# Substitutions in a minibinder against Cmr5

The target is the CRISPR type III-B/RAMP module-associated protein Cmr5 from Halomonas, or possibly one domain of it.

Target sequence: MPPTMIRELREKAAAARQRRDYHHRQFNQALANLKTLGSHCPGVSCPRVQAAGLVLAKATRSEVHAPFMTFADAIRDHARDLPKNSRGDGVKRLANRAVGYMRELAHHVDREAAAQRELQLFQYTLETIEAGTQAAKDSEASETASARWAK

Starting binder sequence: SVSPAETAETLRQIDSIGDGDEGVEADAELAMAIFVKIRKEANDEDGGEMSDATLLKLMKLVDKIRKNRKLLALFALHLQKYLRENSQ

All structures and binding effects described here are computed predictions, and none comes from a laboratory measurement.

## F35A/E49D/M50L

Would F35A/E49D/M50L outcompete the starting design, our first incumbent? No, it is predicted to lose badly.

In the incumbent, Phe35 of helix 2 rests against the target's Met5 and Thr125. In the following loop, Glu49 forms salt bridges with target Arg19 and Arg111, while Met50 lies against Phe122 and hydrogen-bonds to Glu118 through the backbone. The mutant has no reliable bound arrangement. Removing the phenyl ring could leave a cavity, but the three substitutions cannot be judged separately.

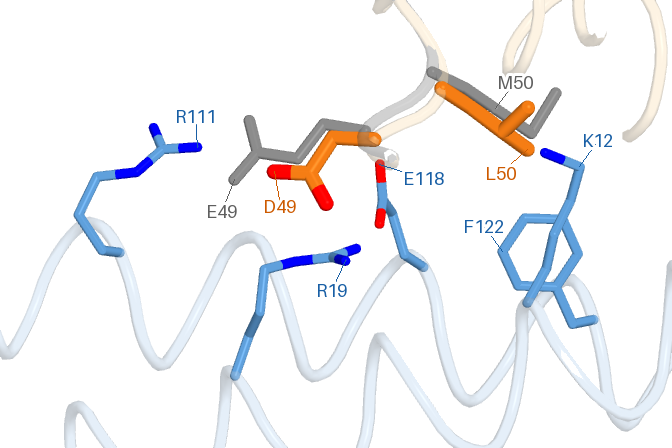
E49D and M50L are overlaid on the earlier pose near target Arg19, Arg111, Glu118 and Phe122, with old side chains gray, new ones orange and target residues blue. Only one of the repeated predictions is pictured each time, with dashes for its possible hydrogen bonds; only those that persist from model to model count as bonds in the text.

## L58M/A76R/L77Y

Does L58M/A76R/L77Y hurt or help predicted binding? It hurts a great deal.

The binder's Leu58, in helix 3, meets target Leu121, and Ala76 and Leu77, in helix 4, meet Gly132 and Ala136. Such small target residues let helices approach closely, so arginine and tyrosine may be too bulky here. The mutant cannot be placed with confidence, and no single substitution can be blamed.

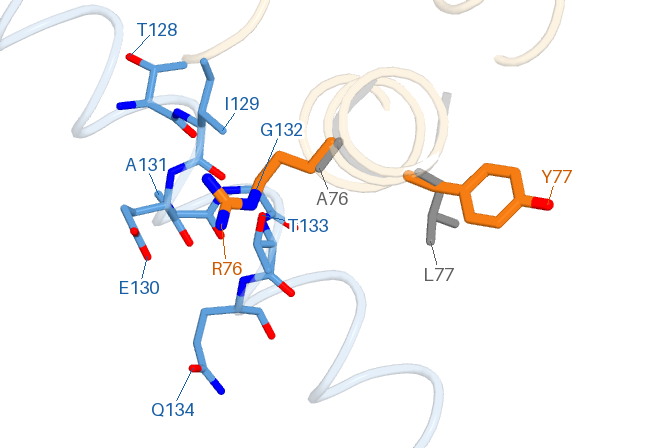
A76R and L77Y are overlaid on the earlier pose beside target residues Thr128 through Gln134.

## L72R

Would L72R be a gain or a loss for binding? A large loss is predicted.

Leu72, in binder helix 4, covers the target's Thr128, Ala131 and Gly132. With arginine there, no dependable complex emerges. This small, uncharged patch probably suits a compact hydrocarbon and offers little to compensate for burying a charge.

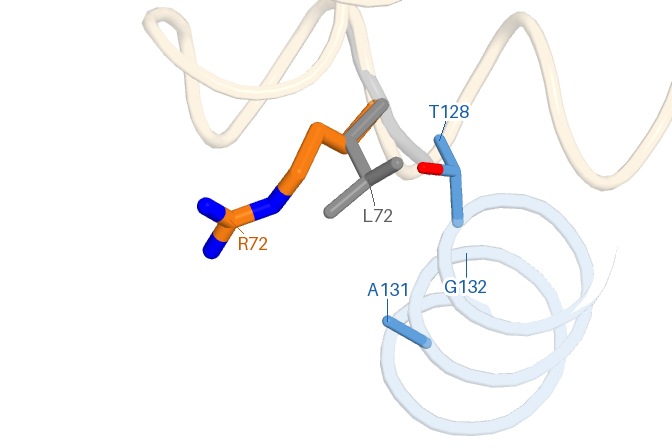
L72R is overlaid on the earlier pose next to target Thr128, Ala131 and Gly132.

## R39K

Could R39K weaken the interaction with the target? Yes, it is predicted to weaken it sharply.

Arg39, in binder helix 2, leans on target Met5 and forms a salt bridge with Glu8. Lysine keeps the charge, yet the mutant's position on the target becomes uncertain. Charge alone is evidently not enough, and arginine's broad, flat end may supply packing that lysine cannot.

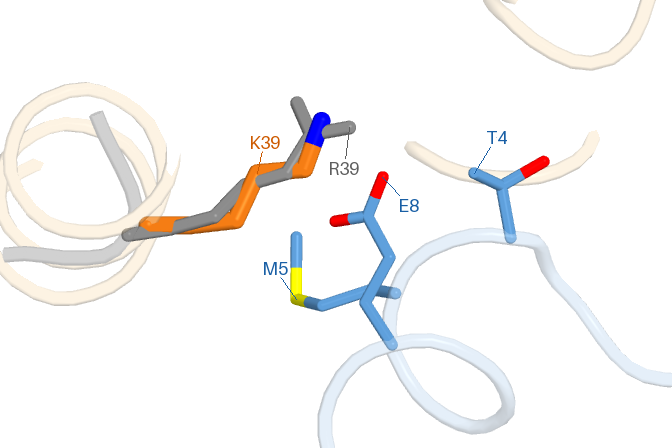
R39K is shown with target Thr4, Met5 and Glu8.

## R66V/A73M/A76V

Would R66V/A73M/A76V beat the incumbent? No, it is expected to fall far behind.

The binder's Arg66, in helix 3, lies along target Tyr124 and Thr128 and hydrogen-bonds to the latter. Ala73 faces target Ala135 and Ala136, and Ala76 faces Gly132. Valine cannot make that side-chain hydrogen bond, and enlarging the alanines may push the helices apart. Either could explain why no convincing complex is found.

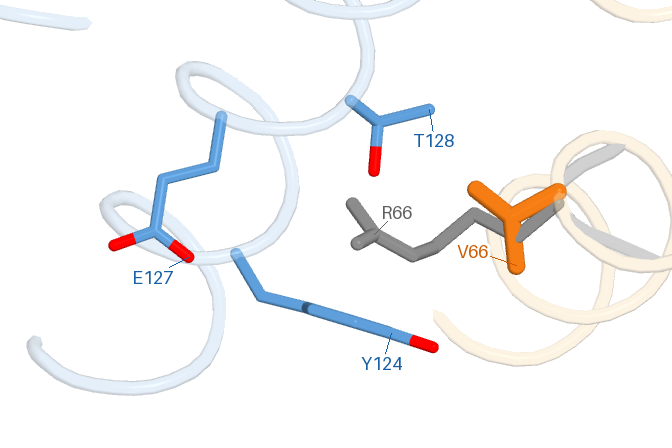
R66V is overlaid on the earlier pose near target Tyr124, Glu127 and Thr128.

## L79F

Does L79F help or hurt? It hurts predicted binding.

Leu79, in binder helix 4, sits against target Met5 and Ile129. Phenylalanine keeps both and reaches Ile6, but the binder's Leu83 loses its own contact with Ile6. The ring may merely displace a neighbor in an already filled space, although this exchange does not fully explain the decline.

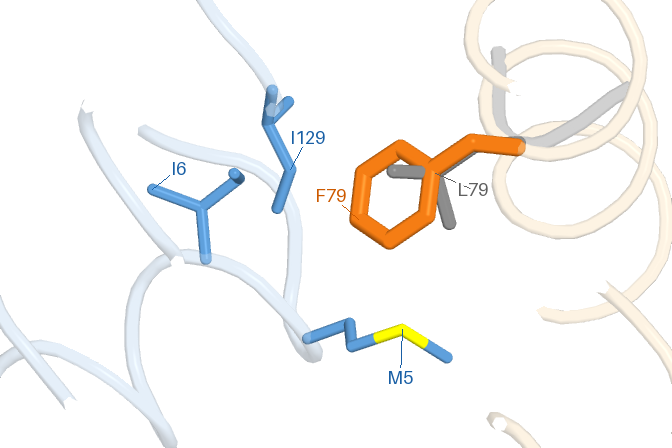
L79F is shown with target Met5, Ile6 and Ile129.

## D63E/R66S/L83M

Is D63E/R66S/L83M a gain or a loss? It is a heavy loss in the predictions.

The binder's Asp63, in helix 3, hydrogen-bonds to target Tyr124, and Arg66 to Thr128. Leu83, in helix 4, touches target Pro3, Met5 and Ile6. Lengthening the acid and shortening the arginine could upset the polar contacts, while methionine reshapes the nonpolar one. The mutant has no trustworthy pose to distinguish these possibilities.

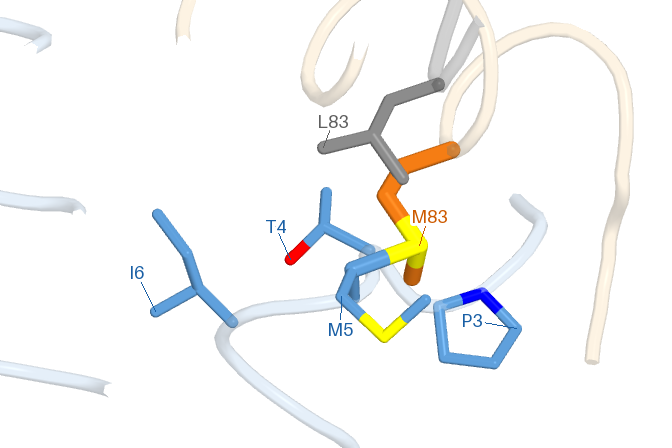
L83M is shown with target Pro3, Thr4, Met5 and Ile6.

## F35M

Could F35M weaken binding? Yes, the expected weakening is severe.

Methionine is hydrophobic like the binder's Phe35, but no well-defined complex is obtained with it. The surface formed by target Met5 and Thr125 seems to need a broad, rigid ring. That reading also fits the earlier mutant containing F35A.

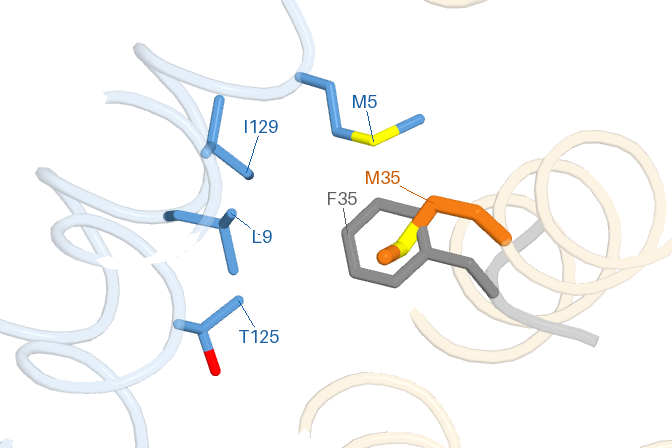
F35M is shown with target Met5, Leu9, Thr125 and Ile129.

## L55M

Would the L55M mutant outcompete the incumbent? Yes, it is predicted to, and it becomes the new incumbent.

Leu55, in binder helix 3, contacts target Glu118 and Leu121. Methionine keeps these and extends to Arg117, although the binder's Leu83 slips away from target Ile6. Arginine and glutamate have hydrocarbon stems beneath their charged tips, and a long, flexible side chain can plausibly lie along them.

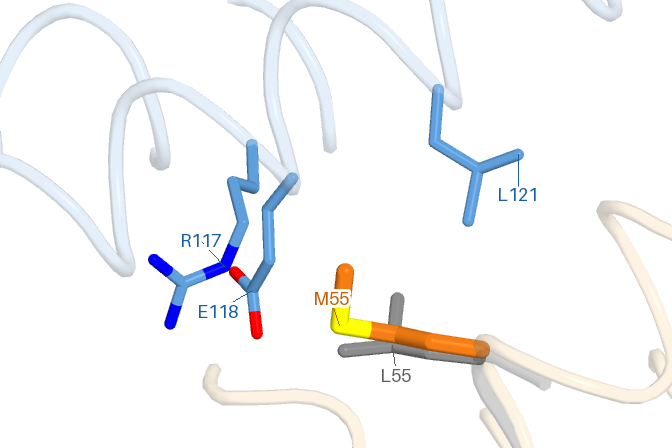
L55M is shown with target Arg117, Glu118 and Leu121.

## A42M

Does A42M hurt or help? It helps predicted binding and is carried forward alongside L55M.

In the incumbent, Ala42 of helix 2 only grazes target Lys12. Met42 presses against both Lys12 and Phe122, and its backbone hydrogen-bonds to Lys12. The longer side chain appears to fill unused space between the lysine stem and the aromatic ring.

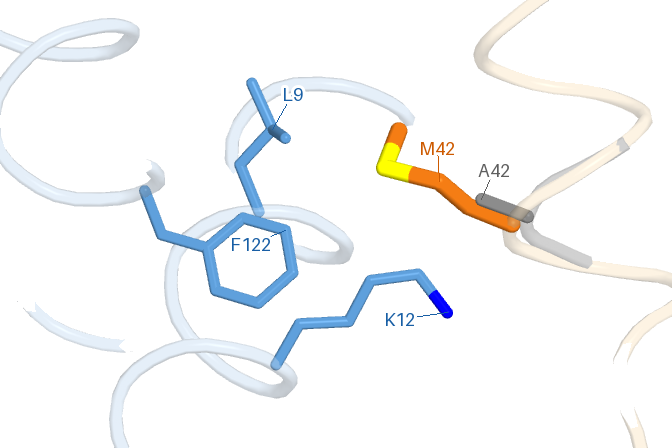
A42M is shown with target Leu9, Lys12 and Phe122.

## L79K

Would L79K bring a gain or a loss? The prediction is a loss.

The binder adopts a different pose, in which Lys79 touches target Tyr124 instead of Met5 and Ile129. A charged group is probably unwelcome on that hydrophobic patch. Together with L79F, this suggests that both the size and the nonpolar character of leucine matter.

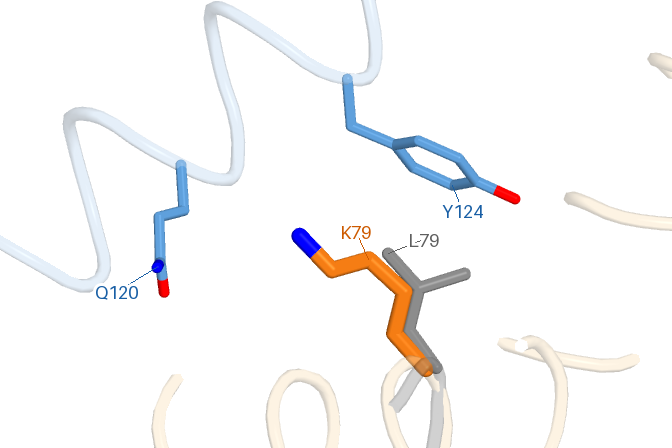
L79K is shown near target Gln120 and Tyr124, with the old binder overlaid on the new pose.

## M42V/E49P/M50L

Could M42V/E49P/M50L weaken the interaction? Probably not, since predicted binding stays similar, and the incumbent is retained.

The binder's Val42 still touches target Lys12 and Phe122, but binder residues 42 and 43 lose their hydrogen bonds to Lys12. Pro49 gives up the salt bridge to Arg111. Leu50 keeps Glu118 and Phe122 while losing Leu121, and the backbone of binder Gly47 gains a hydrogen bond to Arg19. The loop seems adaptable, though offsetting effects may be hidden. M50L is tolerable in this setting, so it need not have caused the first mutant's decline.

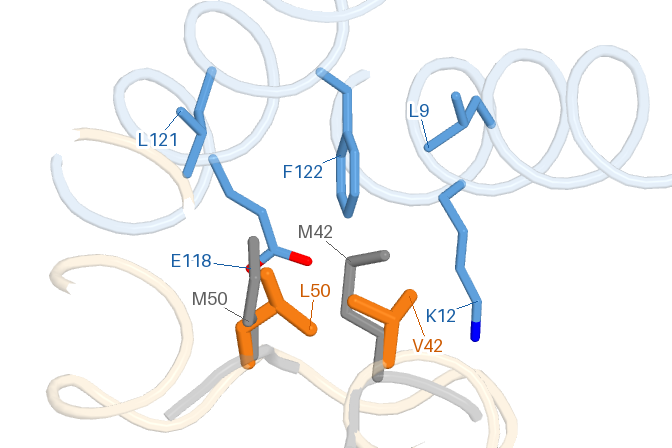
M50L and M42V are shown with target Leu9, Lys12, Glu118, Leu121 and Phe122.

## L58I

Would L58I win against the incumbent? No, it is predicted to lose by a wide margin.

Binder residue 58 touches target Leu121 before and after, so the contacts do not explain the result. Isoleucine branches closer to the backbone than leucine, which might disturb helix 3 or its fit against its neighbors.

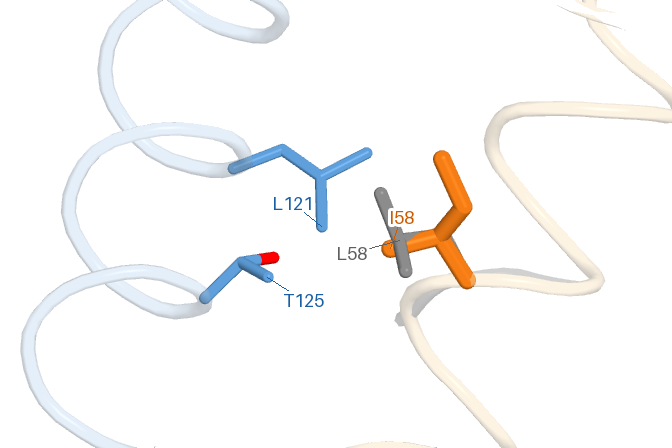
L58I is shown with target Leu121 and Thr125.

## L77M

Does L77M help or hurt predicted binding? It does neither, and the incumbent keeps leucine.

The binder's Leu77 rests on target Ala136, whereas methionine only brushes it. Loosening this contact has little apparent cost, suggesting that it contributes modestly.

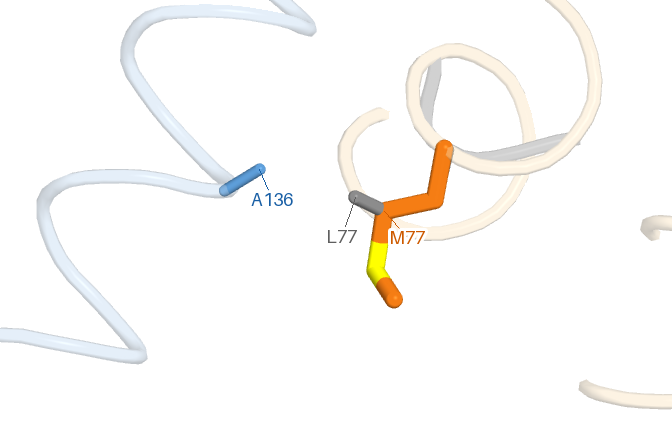
L77M is shown with target Ala136.

## M32L/R39Y/M59Q

Would M32L/R39Y/M59Q be a gain or a loss? It is a predicted gain, and all three substitutions pass into the new incumbent.

The binder's Tyr39 keeps the contact with target Met5, adds Leu9, and replaces the salt bridge to Glu8 with a hydrogen bond. Gln59, in helix 3, touches Leu121 and Tyr124 as methionine does, and residue 32, in helix 2, has no steady target contact in either form. Elsewhere, binder Gln80 gains a hydrogen bond to Thr133, while Met42 loses its backbone bond to Lys12 and Val62 loses touch with Thr125.

Tyrosine is an appealing explanation because, like arginine and unlike lysine, it combines a flat surface with a hydrogen-bond donor. It is not tested alone, however, so the credit belongs to the group.

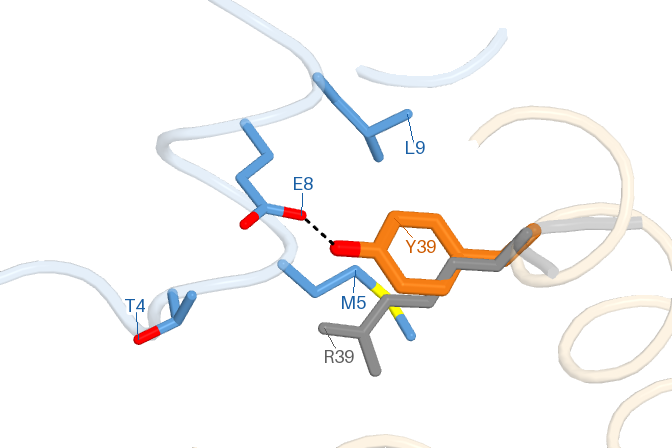
R39Y is shown with target Thr4, Met5, Glu8 and Leu9.

## E49K

Could E49K weaken binding? That looks unlikely, as predicted binding is about the same, and Glu49 stays.

The binder's Lys49 still lies against target Arg19, but loses the salt bridges to Arg19 and Arg111 and brings a like charge near Arg111. Binder Met50 also stops packing against Glu118. As the proline-containing mutant suggests too, these loop salt bridges may be worth little, perhaps because water competes for the charges.

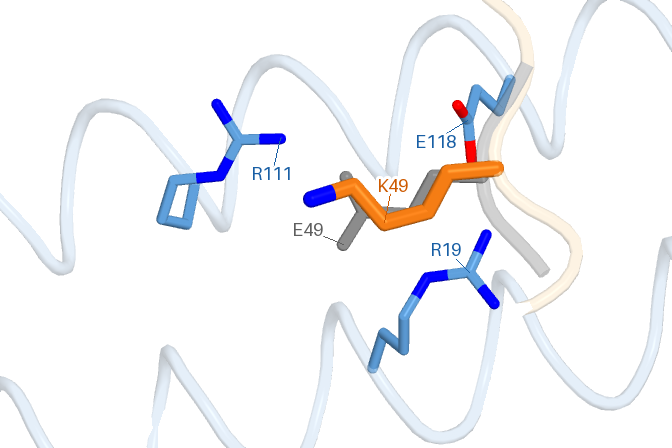
E49K is shown with target Arg19, Arg111 and Glu118.

## M55N

Would M55N outcompete the incumbent? No, it is expected to fare far worse.

The binder's Met55 spans target Arg117, Glu118 and Leu121, and with asparagine no credible bound pose remains. A short, polar amide probably cannot cover the surface that leucine covers in part and methionine more fully.

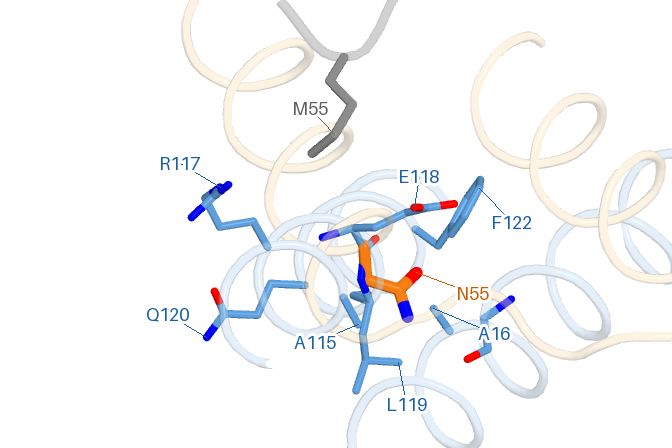
M55N is overlaid on the earlier pose among target residues including Arg117, Glu118 and Phe122.

## M42Y/G48R/R66I

Does M42Y/G48R/R66I hurt or help? It hurts predicted binding and is not kept.

The binder's Tyr42 retains contact with target Lys12 and Phe122. In the loop, Gly48 skims Arg19 and Glu118, but Arg48 finds no steady partner. Ile66 still touches Thr128 but loses the hydrogen bond and the contact with Tyr124. Binder Val62 and Asp63 gain packing against Thr125 and Tyr124 respectively, while Glu49 loses its salt bridge to Arg19, Met50 leaves Leu121, and Leu79 leaves Met5. Every mutant replacing Arg66 fares worse, but each has other substitutions, so its importance remains an inference.

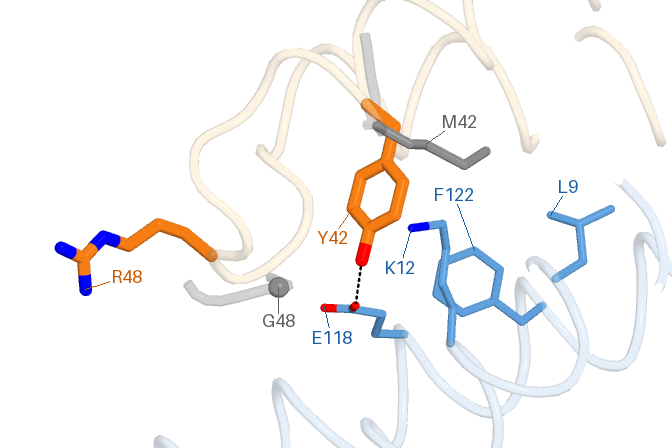
M42Y and G48R are shown with target Leu9, Lys12, Glu118 and Phe122.

## The final design and what Cmr5 wants

The best design carries M32L/R39Y/A42M/L55M/M59Q. It has a confidently modelled interface and is predicted to bind far better than the start.

Final binder sequence: SVSPAETAETLRQIDSIGDGDEGVEADAELALAIFVKIYKEMNDEDGGEMSDATMLKLQKLVDKIRKNRKLLALFALHLQKYLRENSQ

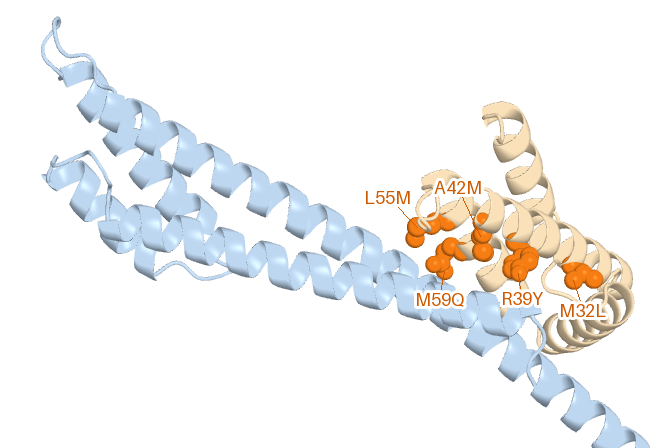
The whole final complex shows the target in pale blue and the binder in pale orange, with side chains that differ from the start as orange spheres.

The predictions favor closely fitted, mostly nonpolar contacts from three binder helices. Around target Met5, they favor the ring of Phe35, the moderate bulk of Leu79, and a flat, hydrogen-bonding side chain at 39 that reaches Glu8. Around target Leu121, they favor leucine at 58 and methionine at 55. A nonpolar side chain larger than alanine at 42 suits target Lys12 and Phe122.

Along target Thr128 to Ala136, the predictions favor Leu72 and, less certainly, small residues at 73 and 76. Binder Asp63 and Arg66 seem worth keeping for their hydrogen bonds to Tyr124 and Thr128, though neither is tested alone. Positions 49 and 77 appear more forgiving.

The substitutions to avoid are positive charges at 72 or 79, a ring at 79, and a short polar residue at 55. Even conservative swaps deserve caution, since F35M, R39K and L58I each bring a large predicted loss.